# Tuning a nanobody against a DUF427 domain protein

The surface this nanobody covers on its target, a DUF427 domain-containing protein from Actinomycetes, is made of short strands and their connecting loops. It presents an exposed ridge of isoleucine, proline and tyrosine beside a patch of aromatic and charged side chains.

Target: MDALRSHRHVRIELDDVLLAETECPVLLFETGLPTRYYIDRTDIDFSHLKPSPTQTICPYKGITSGYWSVEIGERLHPDLAWTYRHPTISVVEIAGMVAFYNEKLDIYVDQALLSRPSTHFG

Starting nanobody: QVQLQESGGGSVQPGGSLTLSCAASGYTFSDYYDGWFRQAPGKENEGVAAISSDGSAMTYADSVKGRFTISRDNAKDTVYLRMNSLKPEDTAIYYCASQKSGGTGEGGKLYWGQGTQVTVSS

Backbone model:
Amino acid sequence: MDALRSHRHVRIELDDVLLAETECPVLLFETGLPTRYYIDRTDIDFSHLKPSPTQTICPYKGITSGYWSVEIGERLHPDLAWTYRHPTISVVEIAGMVAFYNEKLDIYVDQALLSRPSTHFG
Amino acid sequence: QVQLQESGGGSVQPGGSLTLSCAASGYTFSDYYDGWFRQAPGKENEGVAAISSDGSAMTYADSVKGRFTISRDNAKDTVYLRMNSLKPEDTAIYYCASQKSGGTGEGGKLYWGQGTQVTVSS
């Protein structure tokens, strides 16, 4: 499991609504998962993000400190984003940053739309 | 059907110790991450500890590091939380939770036990 600070341009959208855009993501590489793009909170439009009580555990990264659903108009897309405020030391680079499920929204890297991966998450 | 049953809760004086147990059934226990959460009156649910399916990796909330130890016995389908140096702030309902492993903790379904009360007061 490796975390890499990058200069890639990353843009995240759902239903053509911009949720986040950065030129300094942290890329997290995990065996068996798609690359997750962690984004500084200052690069996120939280007006579409609604806090969720959802929690998950990972003994390698830690316990999530928050989840958000994405609300666009009257549609609520549950539990699309998460954060680790206190990740394990091995991935301290992601502390307080927000990641989104590649499986469920549109992620552009250097202007190229990524294919949505197929995982247990949907 | 995943089923989790906590036991070992009770009342103890500050500085005391308790060990919680969580018996699992209805699934292949060794394929799951396990963890403990707690909820104090008027507070949100807090992740306390998590352990990998083979017991080789563990994480703890900062508030319990050095005092609490998570462990598992896959031959008995049981996870434990040994709690030492208990403080009044540790008073809560403690919940066992289980999540299928697969290199992920970010969106897997948590299966919950019913909870056991721990009370620390003089």
């Amino acid at each position: 499991m490796d975390a890499l600070r990058s200069h890639r341009h990353v843009r995240i959208e759902l239903d053509d609504v911009l949720l986040a855009e950065t030129e300094c993501p942290v890329l997290l590489f995990e065996t068996g998962l798609p690359t997750r793009y962690y984004i500084d909170r200052t690069d996120i439009d939280f007006s579409h993000l609604k806090p969720s009580p959802t929690q998950t555990i990972c003994p390698y990264k830690g316990i999530t400190s928050g989840y958000w659903s994405v609300e666009i108009g009257e549609r609520l897309h549950p539990d699309l984003a998460w954060t680790y405020r206190h990740p394990t030391i091995s991935v301290v680079e992601i502390a307080g940053m927000v990641a989104f499920y590649n499986e469920k929204l549109d992620i552009y890297v250097d202007q190229a739309l990524l294919s949505r991966p197929s995982t247990h998450f949907g | 059907q995943v089923q989790l049953q906590e036991s070992g809760g009770g009342s103890v004086q500050p500085g005391g110790s308790l060990t919680l147990s969580c018996a699992a059934s209805g699934y292949t226990f060794s394929d799951y991450y396990d963890g403990w959460f707690r909820q104090a009156p008027g507070k949100e649910n807090e992740g306390v500890a998590a352990i990998s399916s083979d017991g080789s990796a563990m994480t703890y909330a900062d508030s319990v590091k050095g005092r609490f130890t998570i462990s598992r016995d896959n031959a008995k389908d049981t996870v434990y939380l040994r709690m030492n140096s208990l403080k009044p702030e540790d008073t809560a309902i403690y919940y066992c939770a289980s999540q299928k492993s697969g290199g992920t903790g970010e969106g897997g379904k948590l299966y919950w036990g019913q909870g056991t009360q721990v009370t620390v007061s003089s």

All structures and binding changes here are computational predictions, not experimental observations. Numbering runs sequentially along each chain, without an antibody scheme. Mutations are always in the binder, and each variant is built on, and compared with, the best design so far.

## T104M and G107H

In CDR3, Thr104 grazes target Leu33 and Ile57, while the Gly107 backbone hydrogen-bonds to target Tyr67 and Tyr101. Predicted affinity increases, and both mutations are carried forward. Met104 meets target Phe121, and His107 lies against target Phe121 and Tyr101, hydrogen-bonding to the latter. Covering these rings probably helps, though neither mutation can be credited alone.

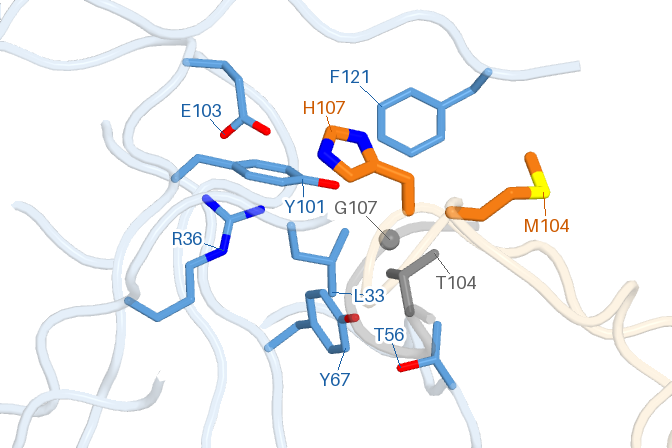
T104M and G107H near target Tyr101 and Phe121, with old side chains gray, new ones orange and target residues blue. In every panel, a dashed line is a polar contact in that particular model; the text follows the consensus of the predictions, so the two can differ.

## A50M and T59F

These CDR2 residues face the ridge, Ala50 against target Ile57 and Ile63, and Thr59 against target Pro59 and Gly62. The calculation disfavors the pair. Met50 covers more of the ridge and Phe59 reaches target Thr88, but binder His107 loses its hydrogen bonds to target Tyr101. Extra bulk here may unseat CDR3.

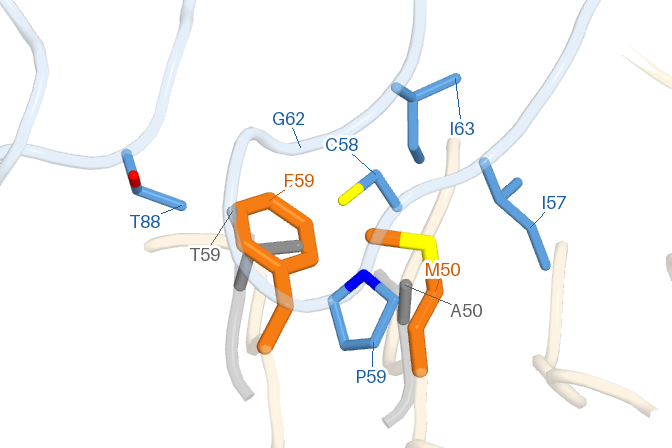
A50M and T59F beside target Ile57, Pro59, Ile63 and Thr88.

## Y33D and M58T

Tyr33 in CDR1 spans target Ile57, Pro59 and Tyr60, whereas Met58 in CDR2 only brushes that proline. Predicted affinity decreases sharply. Asp33 retains just the proline contact, and Thr58 stays peripheral. Trading a ring for a charge against a nonpolar surface is the likelier cause.

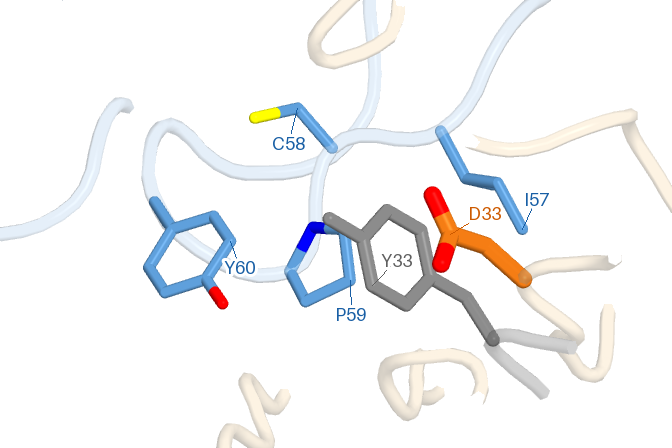
Y33D beside target Ile57, Pro59 and Tyr60.

## A50E and S52I

In CDR2, Ala50 sits against target Ile57 and Ile63, and Ser52 against target Pro59. This variant is strongly disfavored by the calculation. It cannot be placed reliably on the target, so its contacts are unknown, but burying a glutamate between isoleucines would plausibly be costly.

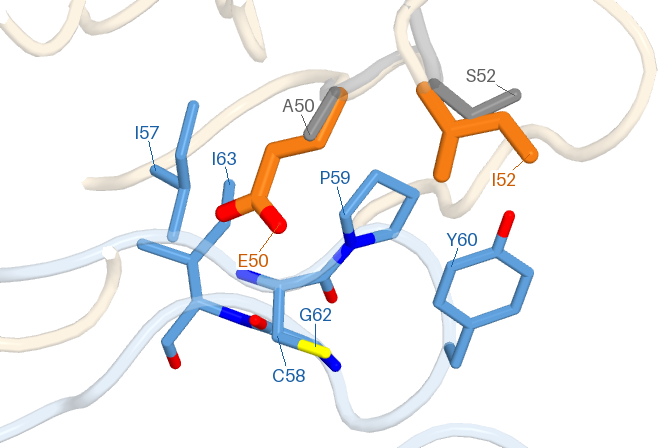
A50E and S52I laid onto the earlier design's pose, near target Ile57, Pro59 and Ile63.

## I51P

Ile51 in CDR2 makes only glancing contact with target Pro59. Proline brings a large decrease in predicted affinity and leaves the binding geometry uncertain. Since it restricts the backbone and removes an amide hydrogen, it may distort the strand supporting CDR2.

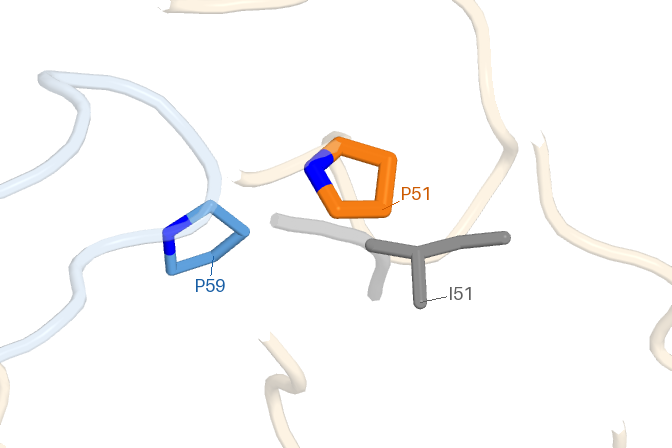
I51P near target Pro59.

## G35N and G105Y

Gly35 in CDR1 skims target Ile57, and Gly105 in CDR3 skims target Leu33. Predicted affinity is essentially unchanged, and neither mutation is kept. The nanobody shifts, with Tyr105 contacting target Leu33, Cys58, Pro59 and Tyr60, while binder Tyr33 lets go of target Ile57 and Tyr60. Gains and losses may simply cancel.

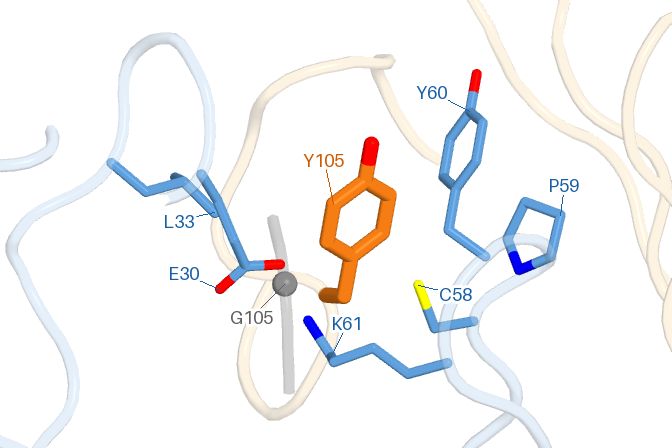
G105Y among target Leu33, Cys58, Pro59 and Tyr60.

## G105S

The same glycine, just within reach of target Leu33, now changes alone. The calculation favors serine, which joins the best design so far. Ser105 rests against target Cys58, binder Met104 gains target Leu33 and Pro34, and binder Glu106 is no longer close to the like-charged target Glu30. A small side chain seems to settle the loop without crowding it.

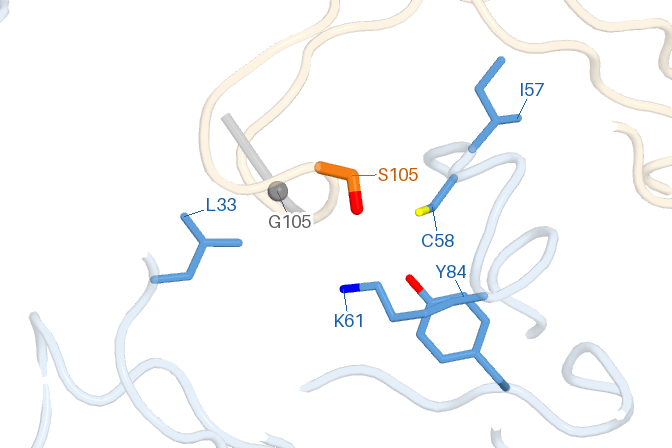
G105S near target Leu33, Cys58 and Lys61.

## S105T and L110D

Ser105 touches target Cys58, and Leu110, later in CDR3, lies along target Gln55, Thr56 and Ile57. Here predicted affinity decreases. In a shifted pose, Thr105 hydrogen-bonds to the backbone of target Gln55, Asp110 has left that strand, and binder Tyr33 and Phe37 lose ridge contacts. Losing the leucine's nonpolar cover could be responsible, although the mutations are not separated.

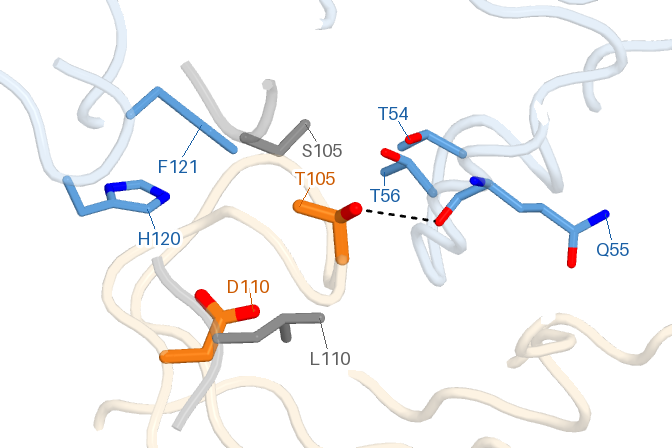
S105T and L110D near target Gln55, Thr56 and His120, with the old binder laid onto the new pose.

## I51L and S56A

Both CDR2 residues are marginal to the interface, Ile51 near target Pro59 and Ser56 near target Tyr60. The calculation strongly disfavors the combination. Leu51 remains marginal, Ala56 makes no lasting contact, and binder Ser105 loses target Cys58. These small changes do not explain so large an effect.

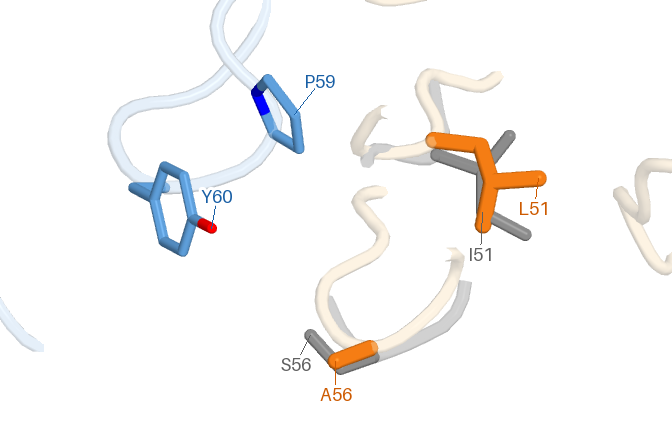
I51L and S56A near target Pro59 and Tyr60.

## E106D

Glu106 in CDR3 forms a salt bridge with target Lys61, lies against target Trp82 and Tyr84, and hydrogen-bonds to that tyrosine. Shortening it by a methylene greatly decreases predicted affinity. Asp106 keeps the bridge and adds another to target Arg36, but loses Tyr84 and approaches target Glu30. Glutamate's reach apparently matters beyond its charge.

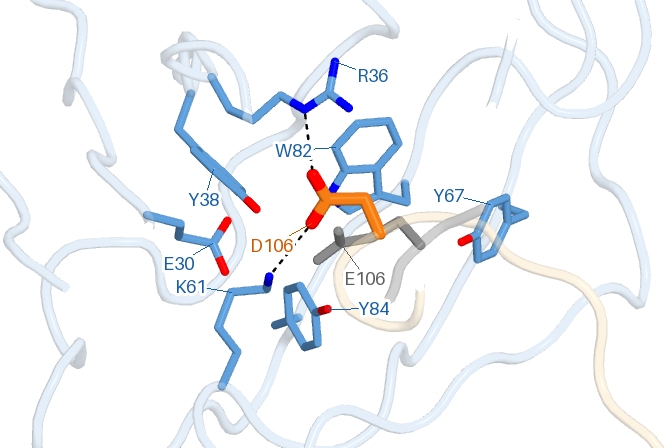
E106D among target Glu30, Arg36, Lys61, Trp82 and Tyr84.

## M104V and S105F

Met104 contacts target Leu33, Pro34 and Arg36, while Ser105 adjoins target Cys58. The pair is heavily disfavored by the calculation. Val104 reaches only Leu33, and although Phe105 keeps Cys58, binder Asn45, Ala50 and Gln99 each lose a hold on the ridge. The reshaped loop probably seats less well.

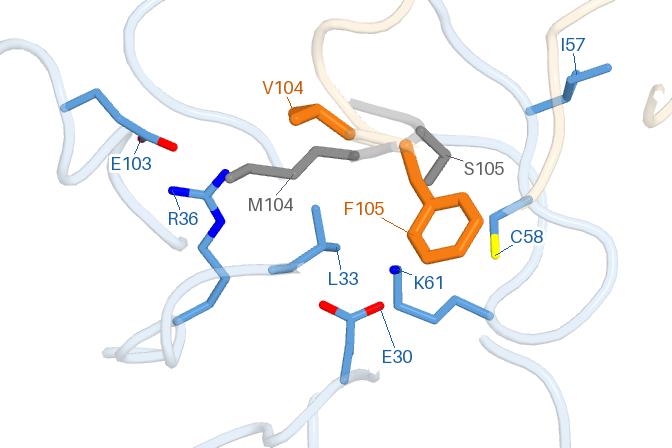
M104V and S105F near target Leu33, Arg36 and Cys58.

## Y33Q

This mutation replaces only the CDR1 ring that covers target Ile57, Pro59 and Tyr60. Predicted affinity decreases steeply. Gln33 touches the proline and hydrogen-bonds to the Ile57 backbone, but binder Gln99 loses its own bond there. Together with Y33D, this suggests that polar groups cannot replace the broad aromatic face.

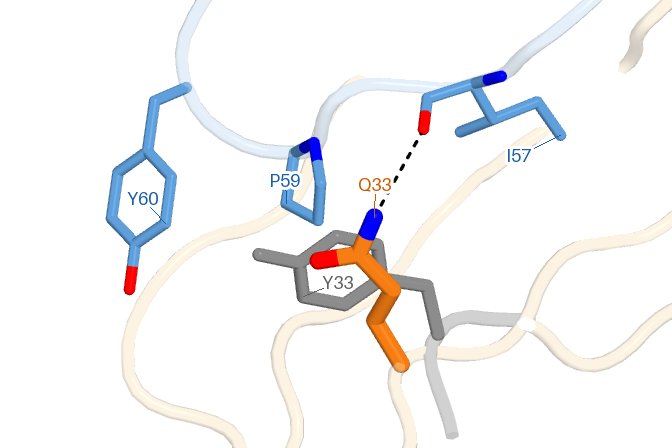
Y33Q beside target Ile57, Pro59 and Tyr60.

## S105F

Ser105, next to target Cys58, becomes phenylalanine with binder Met104 left in place. On its own, the mutation is strongly disfavored by the calculation. The ring moves to target Tyr101, Thr119 and Phe121, Met104 loses target Leu33 and Pro34, and binder Glu106 loses its hydrogen bond to target Tyr84. Accommodating the ring appears to cost its neighbors their contacts.

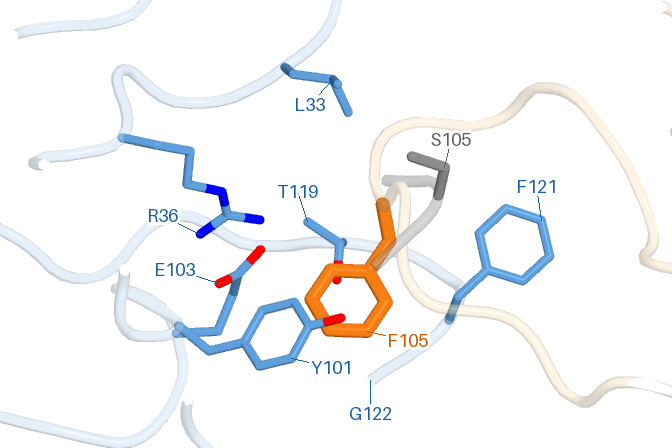
S105F near target Tyr101, Thr119 and Phe121, with the old binder laid onto the new pose.

## D34M and M104D

Asp34 in CDR1 scarcely reaches target Ile57, while Met104 leans on target Leu33, Pro34 and Arg36. Predicted affinity increases, so both mutations are kept. Asp104 retains Leu33 and forms a salt bridge with Arg36, despite the nearby target Glu103, and binder His107 gains target Trp82. The charge pairing is an attractive explanation, but Met34, though still peripheral, could contribute indirectly.

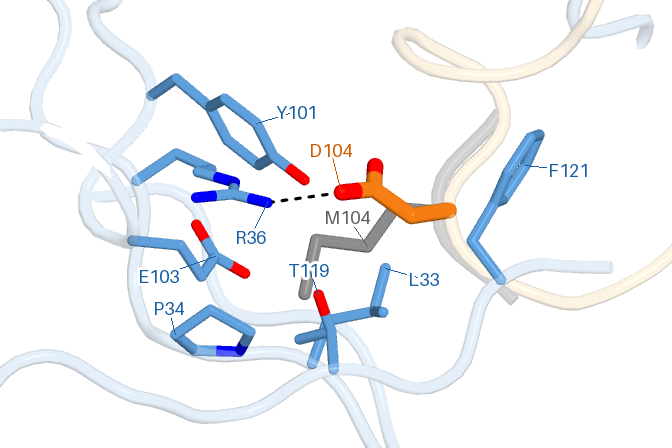
M104D near target Leu33, Arg36 and Glu103.

## S52E and Q99N

Ser52 touches target Pro59, and Gln99 in CDR3 lies over target Thr56 and Ile57, hydrogen-bonding to the latter's backbone. A large decrease in predicted affinity follows. Asn99 has no stable contact, and Glu52 reaches target Tyr60 as binder Tyr33 loses it. Asparagine is probably too short, and the glutamate may compete with Tyr33.

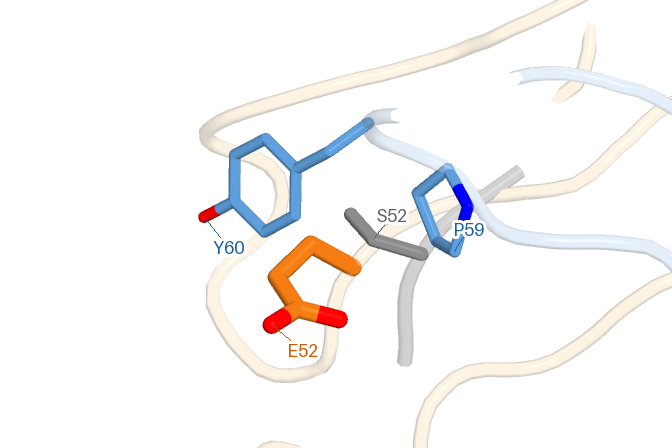
S52E beside target Pro59 and Tyr60.

## M58G and S105R

Met58 lies at the edge of target Pro59, and Ser105 against target Cys58. The calculation disfavors this variant. Arg105 keeps the cysteine contact and pairs with target Glu30, but comes close to target Lys61. That repulsion, or a looser CDR2 backbone at Gly58, may outweigh the new salt bridge.

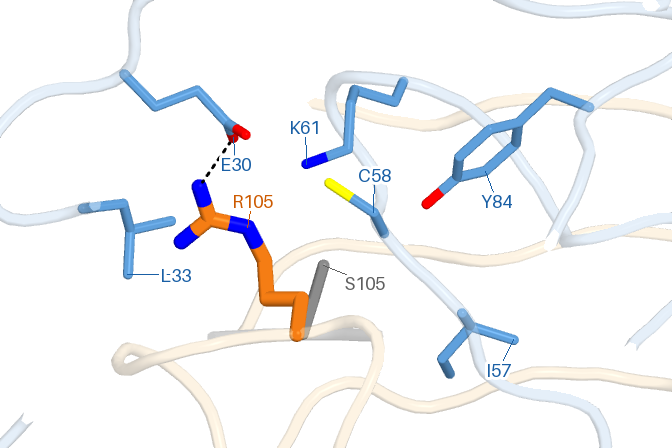
S105R among target Glu30, Cys58 and Lys61.

## D34M, T104D, G105S and G107H together

The best design overall carries these four changes from the start. Its predicted affinity is much higher than the starting nanobody's, and its interface is modelled with confidence.

Final nanobody: QVQLQESGGGSVQPGGSLTLSCAASGYTFSDYYMGWFRQAPGKENEGVAAISSDGSAMTYADSVKGRFTISRDNAKDTVYLRMNSLKPEDTAIYYCASQKSGGDSEHGKLYWGQGTQVTVSS

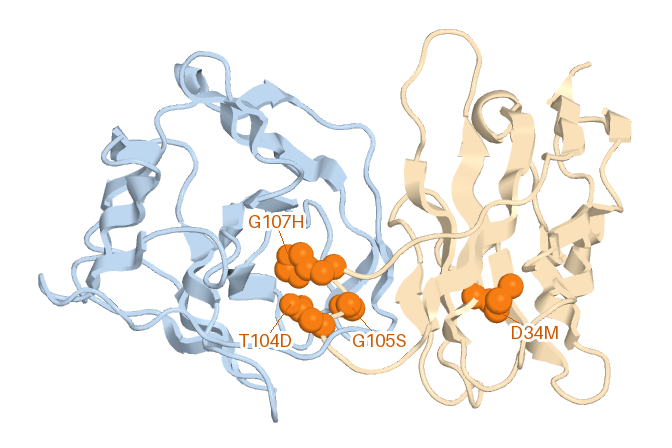
The final complex, target pale blue and binder pale orange, with side chains that differ from the start as orange spheres.

## What this target wants from a binder

The predictions favor a close, largely nonpolar fit over the target ridge of Ile57, Pro59, Tyr60 and Ile63. The binder supplies aromatic Tyr33, framework Phe37, hydrophobic Leu110 and small residues at 50 and 52, with Gln99 long enough to hydrogen-bond to the target backbone. Of these, only Tyr33 is tested alone.

On the neighboring patch, they favor a CDR3 with Asp104 facing target Arg36, a small serine at 105, a full-length glutamate at 106 reaching target Lys61 and Tyr84, and His107 against target Trp82 and Tyr101. Binder Met34 accompanies these, its own contribution unresolved.

The calculations argue against acidic residues facing the ridge, phenylalanine at binder position 105, and disturbing binder Ile51 despite its slight contact. Larger side chains often gain contacts while costing others, so each is best judged by what happens across the whole modelled interface.